Side-chain replacements in a minibinder against an HSP90-like ATPase domain

The starting design was a 79-residue, three-helix minibinder that rested its first and third helices against the target, a histidine kinase/HSP90-like ATPase domain-containing protein from the Bacteroidota/Chlorobiota group. All structures and binding effects here are computed estimates, still to be confirmed by experiment.

Target sequence: MGSIASPLLDVRVPRSLSALEGLIASVRSALRPAKPHAVALKNIEFGIEEIFTNMVKYNPQGSPNVDVQMVLDTGRVRVDLIDPDSNEFNPWSRPTPEITAPLEDRRPGGLGIHLVKEMLTEVGYEYDNRKSIVTLIQVIH

Starting design: DFEEELEELIDELLLIILFLIKGESSNEELKEEFMEIFEEAIDKLSSSGDFSDDFEWFLTKISAIKRFFMFALEEKEKQ

On binder helix 1, Glu7 lay against target Pro108, Leu14 against target Leu111 and Gly112, Ile17 against target Leu115, and Ile21 against target Met119. Helix 3 supplied the aromatics: Trp57 touched target Leu17 and Lys57 and hydrogen-bonded to the target Thr53 backbone, Phe68 met target Lys42, Phe46 and Met119, and Phe71 covered target Ala38, Val39 and Lys42. Binder Asp54, Lys61 and Arg67 formed salt bridges with target Lys57, Glu50 and Glu49, respectively. Each variant was made from the working design, meaning the best one so far, and replacements always refer to the binder.

1. Leu18 to Phe with Phe71 to Leu had a strongly negative predicted binding outlook. Leu18 had only grazed target His114, Leu115 and Glu118, and the new ring settled against target Ile99 and Leu115. Leu71 kept target Lys42 but lost Ala38 and Val39. Uncovering that small hydrophobic patch was a plausible cause, though either replacement could have contributed.

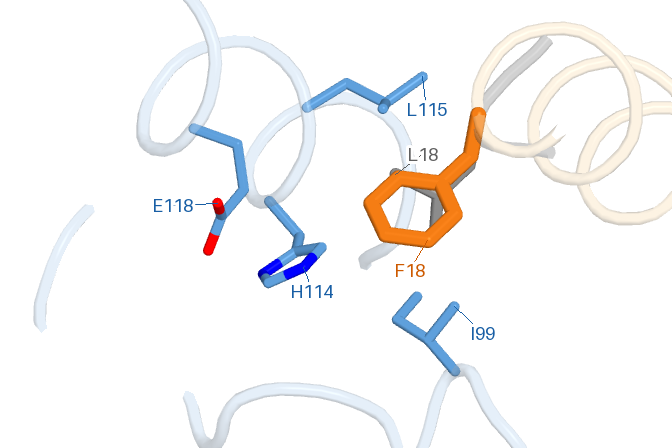
Leu18 to Phe, with the old side chain in gray, the new one in orange, and target Ile99, His114, Leu115 and Glu118 in blue. Only one of the repeated predictions is pictured each time, with dashes for its possible hydrogen bonds; the text goes by what most predictions agree on, which may be fewer bonds.

2. Computationally, the binder carrying Asp11 to Met, Asp54 to Gln and Lys61 to His bound far less favorably than the working design. No reliable binding arrangement emerged, so the new contacts were unknown. Asp11 had barely reached target Leu111, but Asp54 and Lys61 had paired with target Lys57 and Glu50. Exchanging both charges for largely neutral groups may have removed interactions that positioned helix 3.

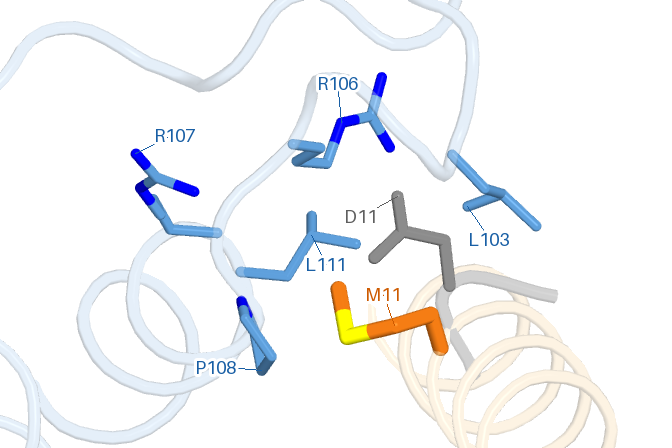
Asp11 to Met, shown with target Leu103, Arg106, Arg107, Pro108 and Leu111.

3. The variant with Phe68 to Leu and Phe71 to Arg was expected to bind much more weakly than the working design. Leu68 still met target Lys42, Phe46 and Met119. Arg71 kept target Lys42 and gained a salt bridge to Glu45, but left Ala38 and Val39 and came near the target's positively charged Arg28. The new ion pair apparently could not make up for poorer packing and possible repulsion.

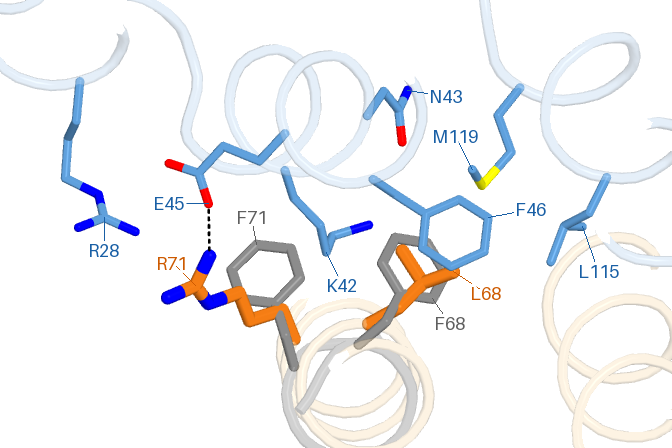
Phe68 to Leu and Phe71 to Arg, with target Arg28, Lys42, Glu45, Phe46 and Met119.

4. Asp11 to Phe with Phe71 to Lys greatly weakened predicted affinity. The binder sat differently, with Phe11 against target Arg106, Arg107 and Pro108, and Lys71 leaving the old ring's patch to pair with target Glu118. These contacts belonged to a rearranged complex, so they could not be read as additions to the original interface.

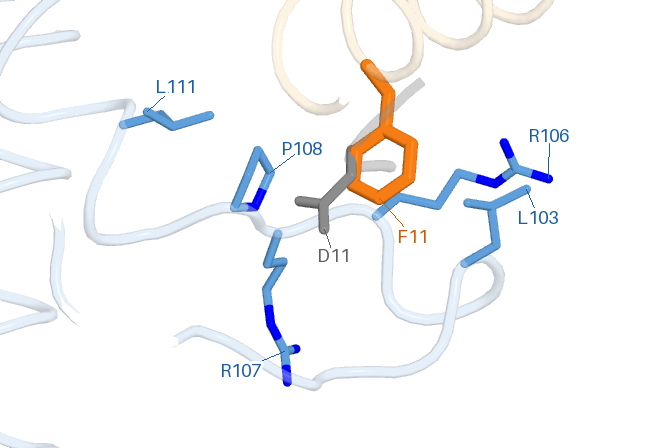
Asp11 to Phe, shown with target Arg106, Arg107, Pro108 and Leu111.

5. For Trp57 to Glu with Phe68 to Lys, the computed outlook was sharply negative. The binder could not be placed with confidence. Trp57 had lain against target Leu17 and Lys57, and Phe68 against target Lys42, Phe46 and Met119. Charged groups are costly to withdraw from water, so they were probably poor substitutes for rings resting on largely nonpolar surfaces.

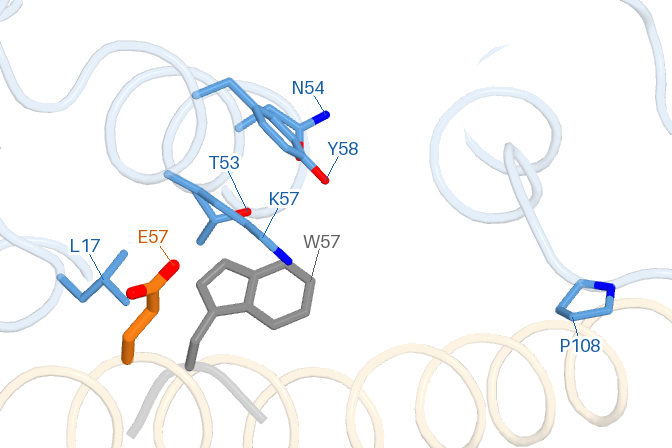
Trp57 to Glu, with target Leu17, Thr53, Asn54, Lys57 and Tyr58.

6. In the calculations, the binder carrying Asp11 to Asn, Arg67 to Lys and Phe68 to Gln bound less favorably than the working design. Asn11 rested on target Leu111, and Lys67 preserved the salt bridge to target Glu49. Gln68 stayed against target Phe46 and Met119 and hydrogen-bonded to Asn43, but lost Lys42. The amide may have packed less well than the ring, although its effect could not be separated from the other replacements.

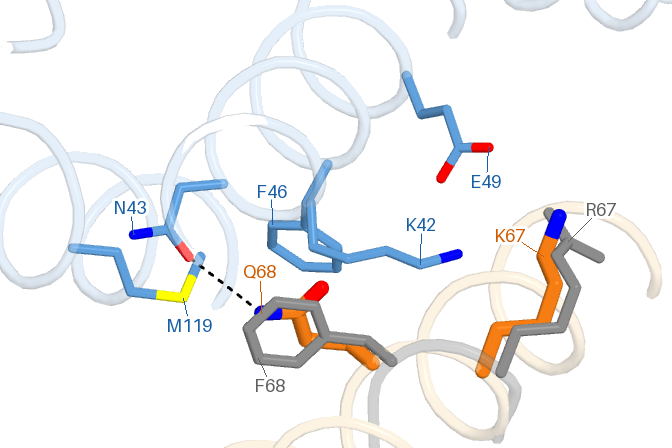
Phe68 to Gln and Arg67 to Lys, with target Lys42, Asn43, Phe46, Glu49 and Met119.

7. The variant with Leu14 to Ala and Asp43 to Glu was predicted to bind more strongly, and it became the working design. Ala14 kept target Leu111 and gave up Gly112, while binder position 43, on helix 2, had no lasting target contact before or after. Elsewhere, binder Asp11 gained a hydrogen bond to the target Leu111 backbone, and binder Leu18 settled onto target Glu118. One reading is that the smaller side chain let helix 1 seat better, helping its neighbors, but Ala14 was never tested alone.

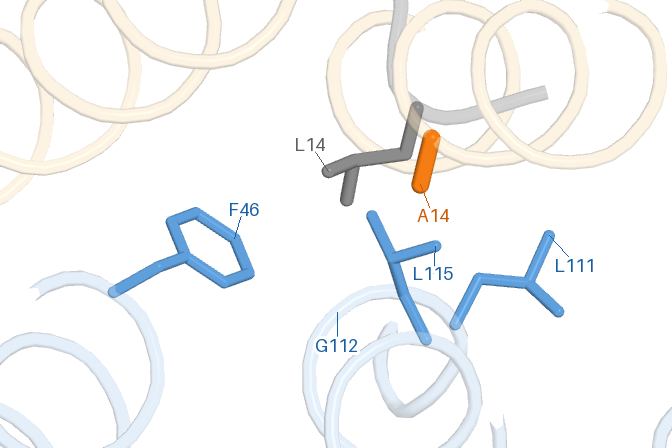
Leu14 to Ala, shown with target Phe46, Leu111, Gly112 and Leu115.

8. Together, Asp11 to Glu, Lys22 to Glu and Ala64 to Glu severely weakened modelled affinity. There was no dependable structure to inspect, but the old contacts suggested reasons. Lys22 had been just within reach of target Glu118, and Ala64 of target Phe46 and Glu49, so both replacements risked putting one acid beside another. Lengthening Asp11 may also have spoiled its hydrogen bond to the target Leu111 backbone.

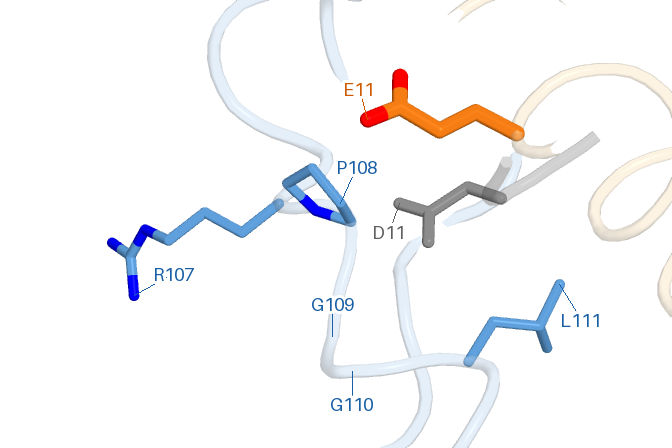
Asp11 to Glu, with the target stretch from Arg107 to Leu111.

9. The predicted outlook for Ala14 to Arg, Glu56 to Trp and Trp57 to Glu was very poor. No convincing complex was obtained. Arginine brought bulk and charge where alanine had touched target Leu111, and Glu57 removed the ring that had met target Leu17, Thr53 and Lys57. Either could have been damaging, and a tryptophan at position 56, whose glutamate had touched target Leu17, did not rescue the combination.

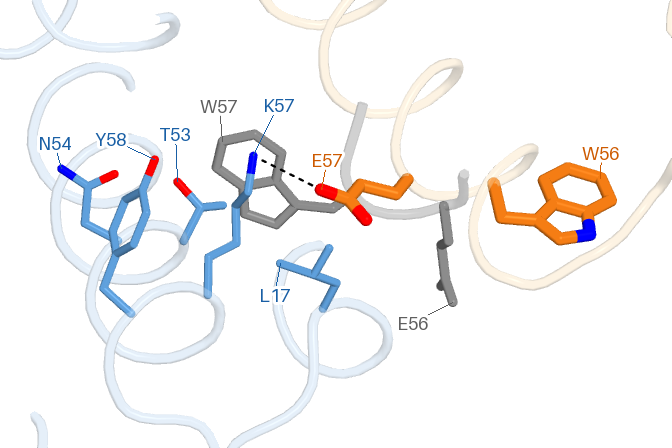
Trp57 to Glu and Glu56 to Trp, with target Leu17, Thr53, Lys57 and Tyr58.

10. Computationally, the binder carrying Glu8 to Arg, Ile21 to Val and Ala64 to Ser bound more favorably, and all three replacements joined the working design. Glu8 had made no steady contact, whereas Arg8 reached target Pro108. Val21 retained target Met119. Ser64 turned a glancing contact with target Glu49 into a hydrogen bond, as a small hydroxyl can do without much extra room. Both new contacts were plausible contributors, but the gain belonged to the set.

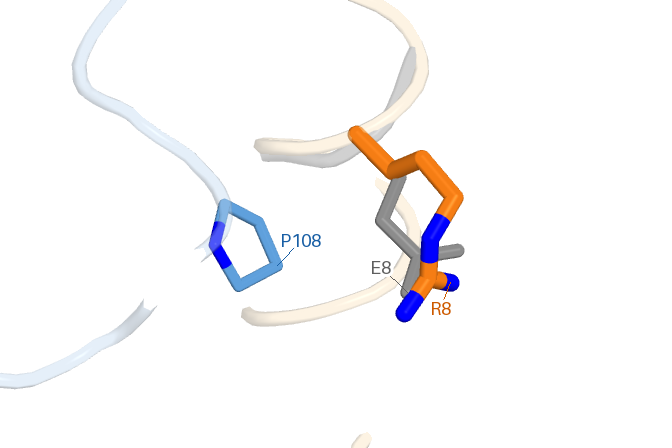
Glu8 to Arg, shown with target Pro108.

11. The variant with Trp57 to Phe and Glu77 to Leu was expected to bind on par with the working design, and was not kept. Trp57 had by now been touching target Leu17, Thr53, Lys57 and Tyr58. Phe57 held only Thr53 and Lys57 of these and, lacking the indole NH, lost the backbone hydrogen bond, so a smaller ring seemed sufficient. Binder position 77 stayed out of the interface.

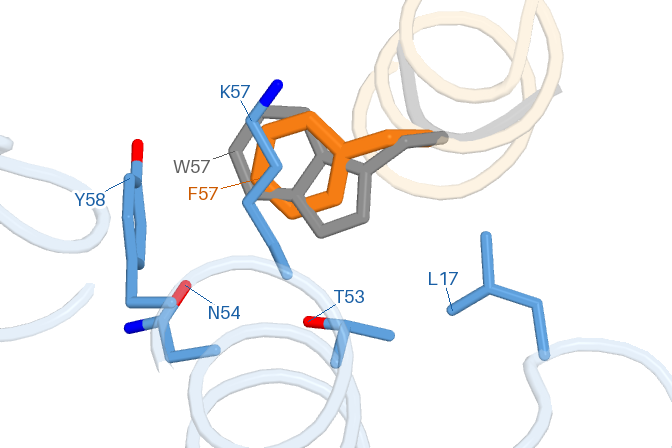
Trp57 to Phe, with target Leu17, Thr53, Asn54, Lys57 and Tyr58.

12. Glu7 to Lys with Trp57 to Phe left predicted affinity about where it was. Position 7 traded a hydrogen bond to target Tyr58 for contact with target Pro108, and Phe57 again kept just target Thr53 and Lys57. Binder Asp11 gained a salt bridge to target Arg106, and binder Lys61 a hydrogen bond to the target Glu50 backbone. Gains and losses may have cancelled, and the working design stood.

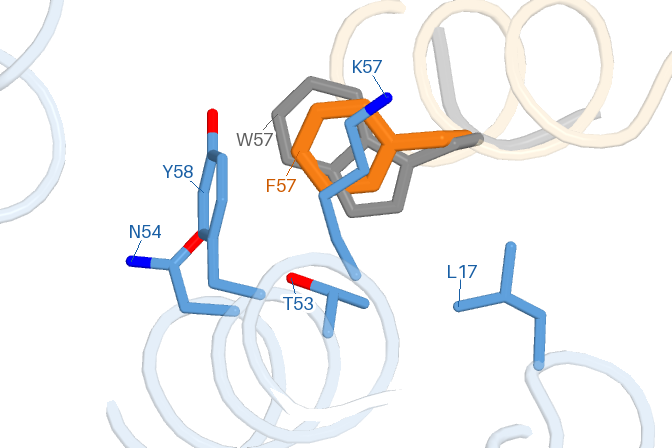
Trp57 to Phe, shown among target Leu17, Thr53, Lys57 and Tyr58.

13. For Glu7 to Lys with Ser46 to Ala, the computed outlook was neutral, and neither was carried forward. Lys7 hydrogen-bonded to target Tyr58, as glutamate had, and also touched target Pro108. A tyrosine hydroxyl can both donate and accept hydrogen bonds, which may help explain the tolerance for either charge. Binder position 46 made no persistent target contact in either form.

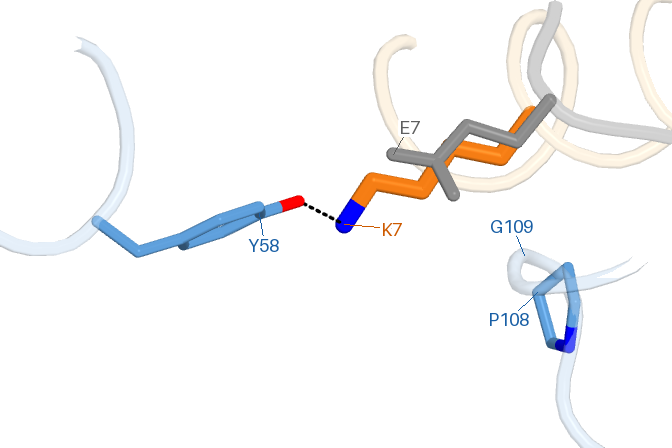
Glu7 to Lys, with target Tyr58, Pro108 and Gly109.

14. As modelled, the binder carrying Glu7 to Lys and Gly49 to Asn bound comparably to the working design, which was retained. Lys7 again kept the bond to target Tyr58 and added contact with target Pro108. Binder position 49 lay in a loop and engaged the target neither as glycine nor as asparagine, consistent with the lack of change.

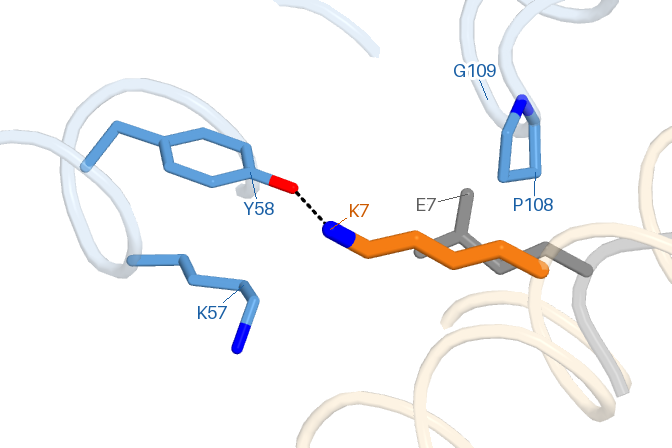
Glu7 to Lys, shown with target Lys57, Tyr58, Pro108 and Gly109.

15. The variant with Glu7 to Lys, Trp57 to Phe and Phe68 to Tyr was predicted to bind about as well as the working design, and was set aside. Lys7 exchanged target Tyr58 for Pro108, Phe57 made its reduced contacts, and binder Lys61 gained packing and a backbone hydrogen bond with target Glu50. Tyr68 kept target Lys42, Phe46 and Leu115, lost Met119 and hydrogen-bonded to Asn43. Gln68 had reached the same partner in a variant that fared worse, hinting that the ring mattered more than that bond.

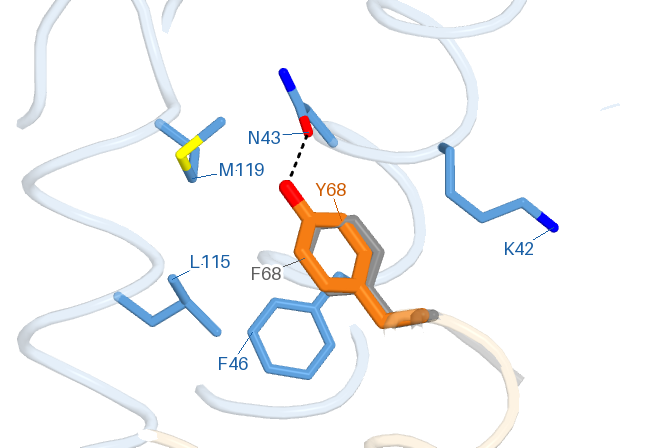
Phe68 to Tyr, with target Lys42, Asn43, Phe46, Leu115 and Met119.

16. Asp11 to Asn, Arg67 to Lys and Phe71 to Gln together weakened predicted affinity. Asp11 had been hydrogen-bonding to the backbone of target Gly109 and Leu111, and Asn11 held only the latter. Lys67 still paired with target Glu49 but approached the like-charged target Arg28. Gln71 kept target Lys42 while losing Ala38 and Val39. Each replacement therefore had a plausible cost, and none could be singled out.

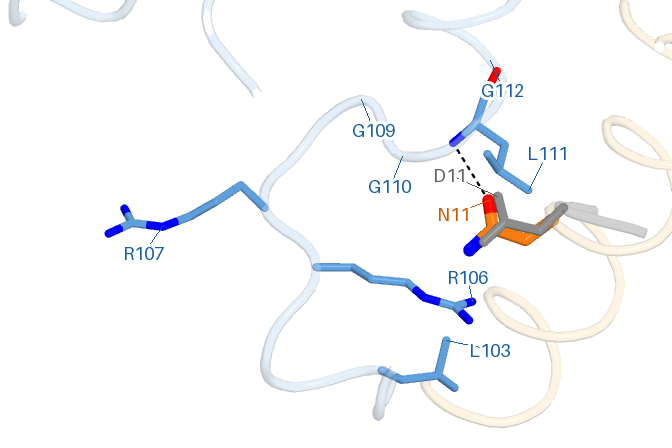
Asp11 to Asn, with target Arg106, Gly109, Gly110, Leu111 and Gly112.

17. Trp57 to Phe with Phe68 to Tyr had a neutral predicted outlook, leaving the working design unchanged. Phe57 again gave up target Leu17, Tyr58 and the Thr53 hydrogen bond, while Tyr68 traded target Met119 for Asn43. With binder Glu7 intact, this suggested that the two aromatic replacements were tolerated without help from Lys7.

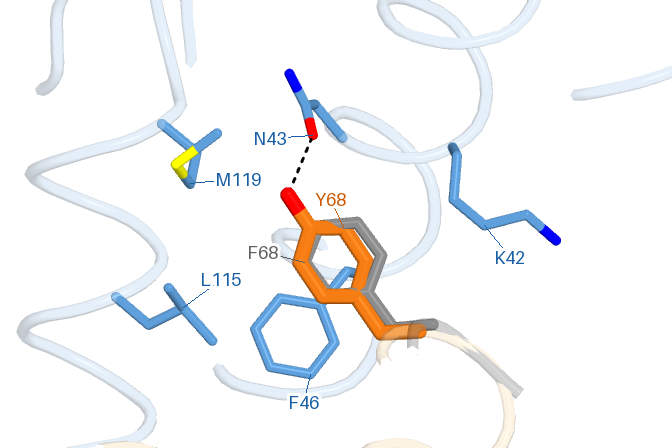
Phe68 to Tyr, shown among target Lys42, Asn43, Phe46, Leu115 and Met119.

The best design overall was variant 10, predicted to bind better than the start. It carried Glu8 to Arg, Leu14 to Ala, Ile21 to Val, Asp43 to Glu and Ala64 to Ser, and its interface was modelled with confidence.

Final design: DFEEELERLIDELALIILFLVKGESSNEELKEEFMEIFEEAIEKLSSSGDFSDDFEWFLTKISSIKRFFMFALEEKEKQ

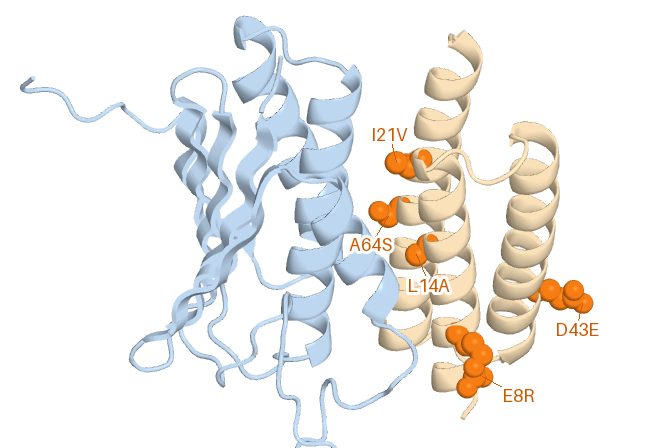
The whole final complex, with the target in pale blue, the binder in pale orange and the side chains that differ from the start as orange spheres.

For this target, the predictions favored aromatics along binder helix 3: Trp or Phe at 57 against target Thr53 and Lys57, Phe or Tyr at 68 against target Phe46, and Phe at 71 over target Ala38 and Val39. Around them, they favored binder Asp54, Lys61 and Arg67 opposite complementary charges, and a small hydrogen-bond donor, Ser64, beside target Glu49. On helix 1, the preferred pattern was Asp11 against the backbone of target Gly109 and Leu111, a small residue at 14, Arg8 on target Pro108, and aliphatic side chains at 17, 18 and 21 over target Leu115 and Met119. Binder position 7 accepted either Glu or Lys.

The predictions disfavored variants that put charges in place of the aromatics, removed the charges at binder positions 54 and 61, or placed acids near target Glu49 and Glu118. Every variant that replaced binder Asp11 or Phe71 also fared worse. Since replacements always came in groups, these single-position preferences remain inferences.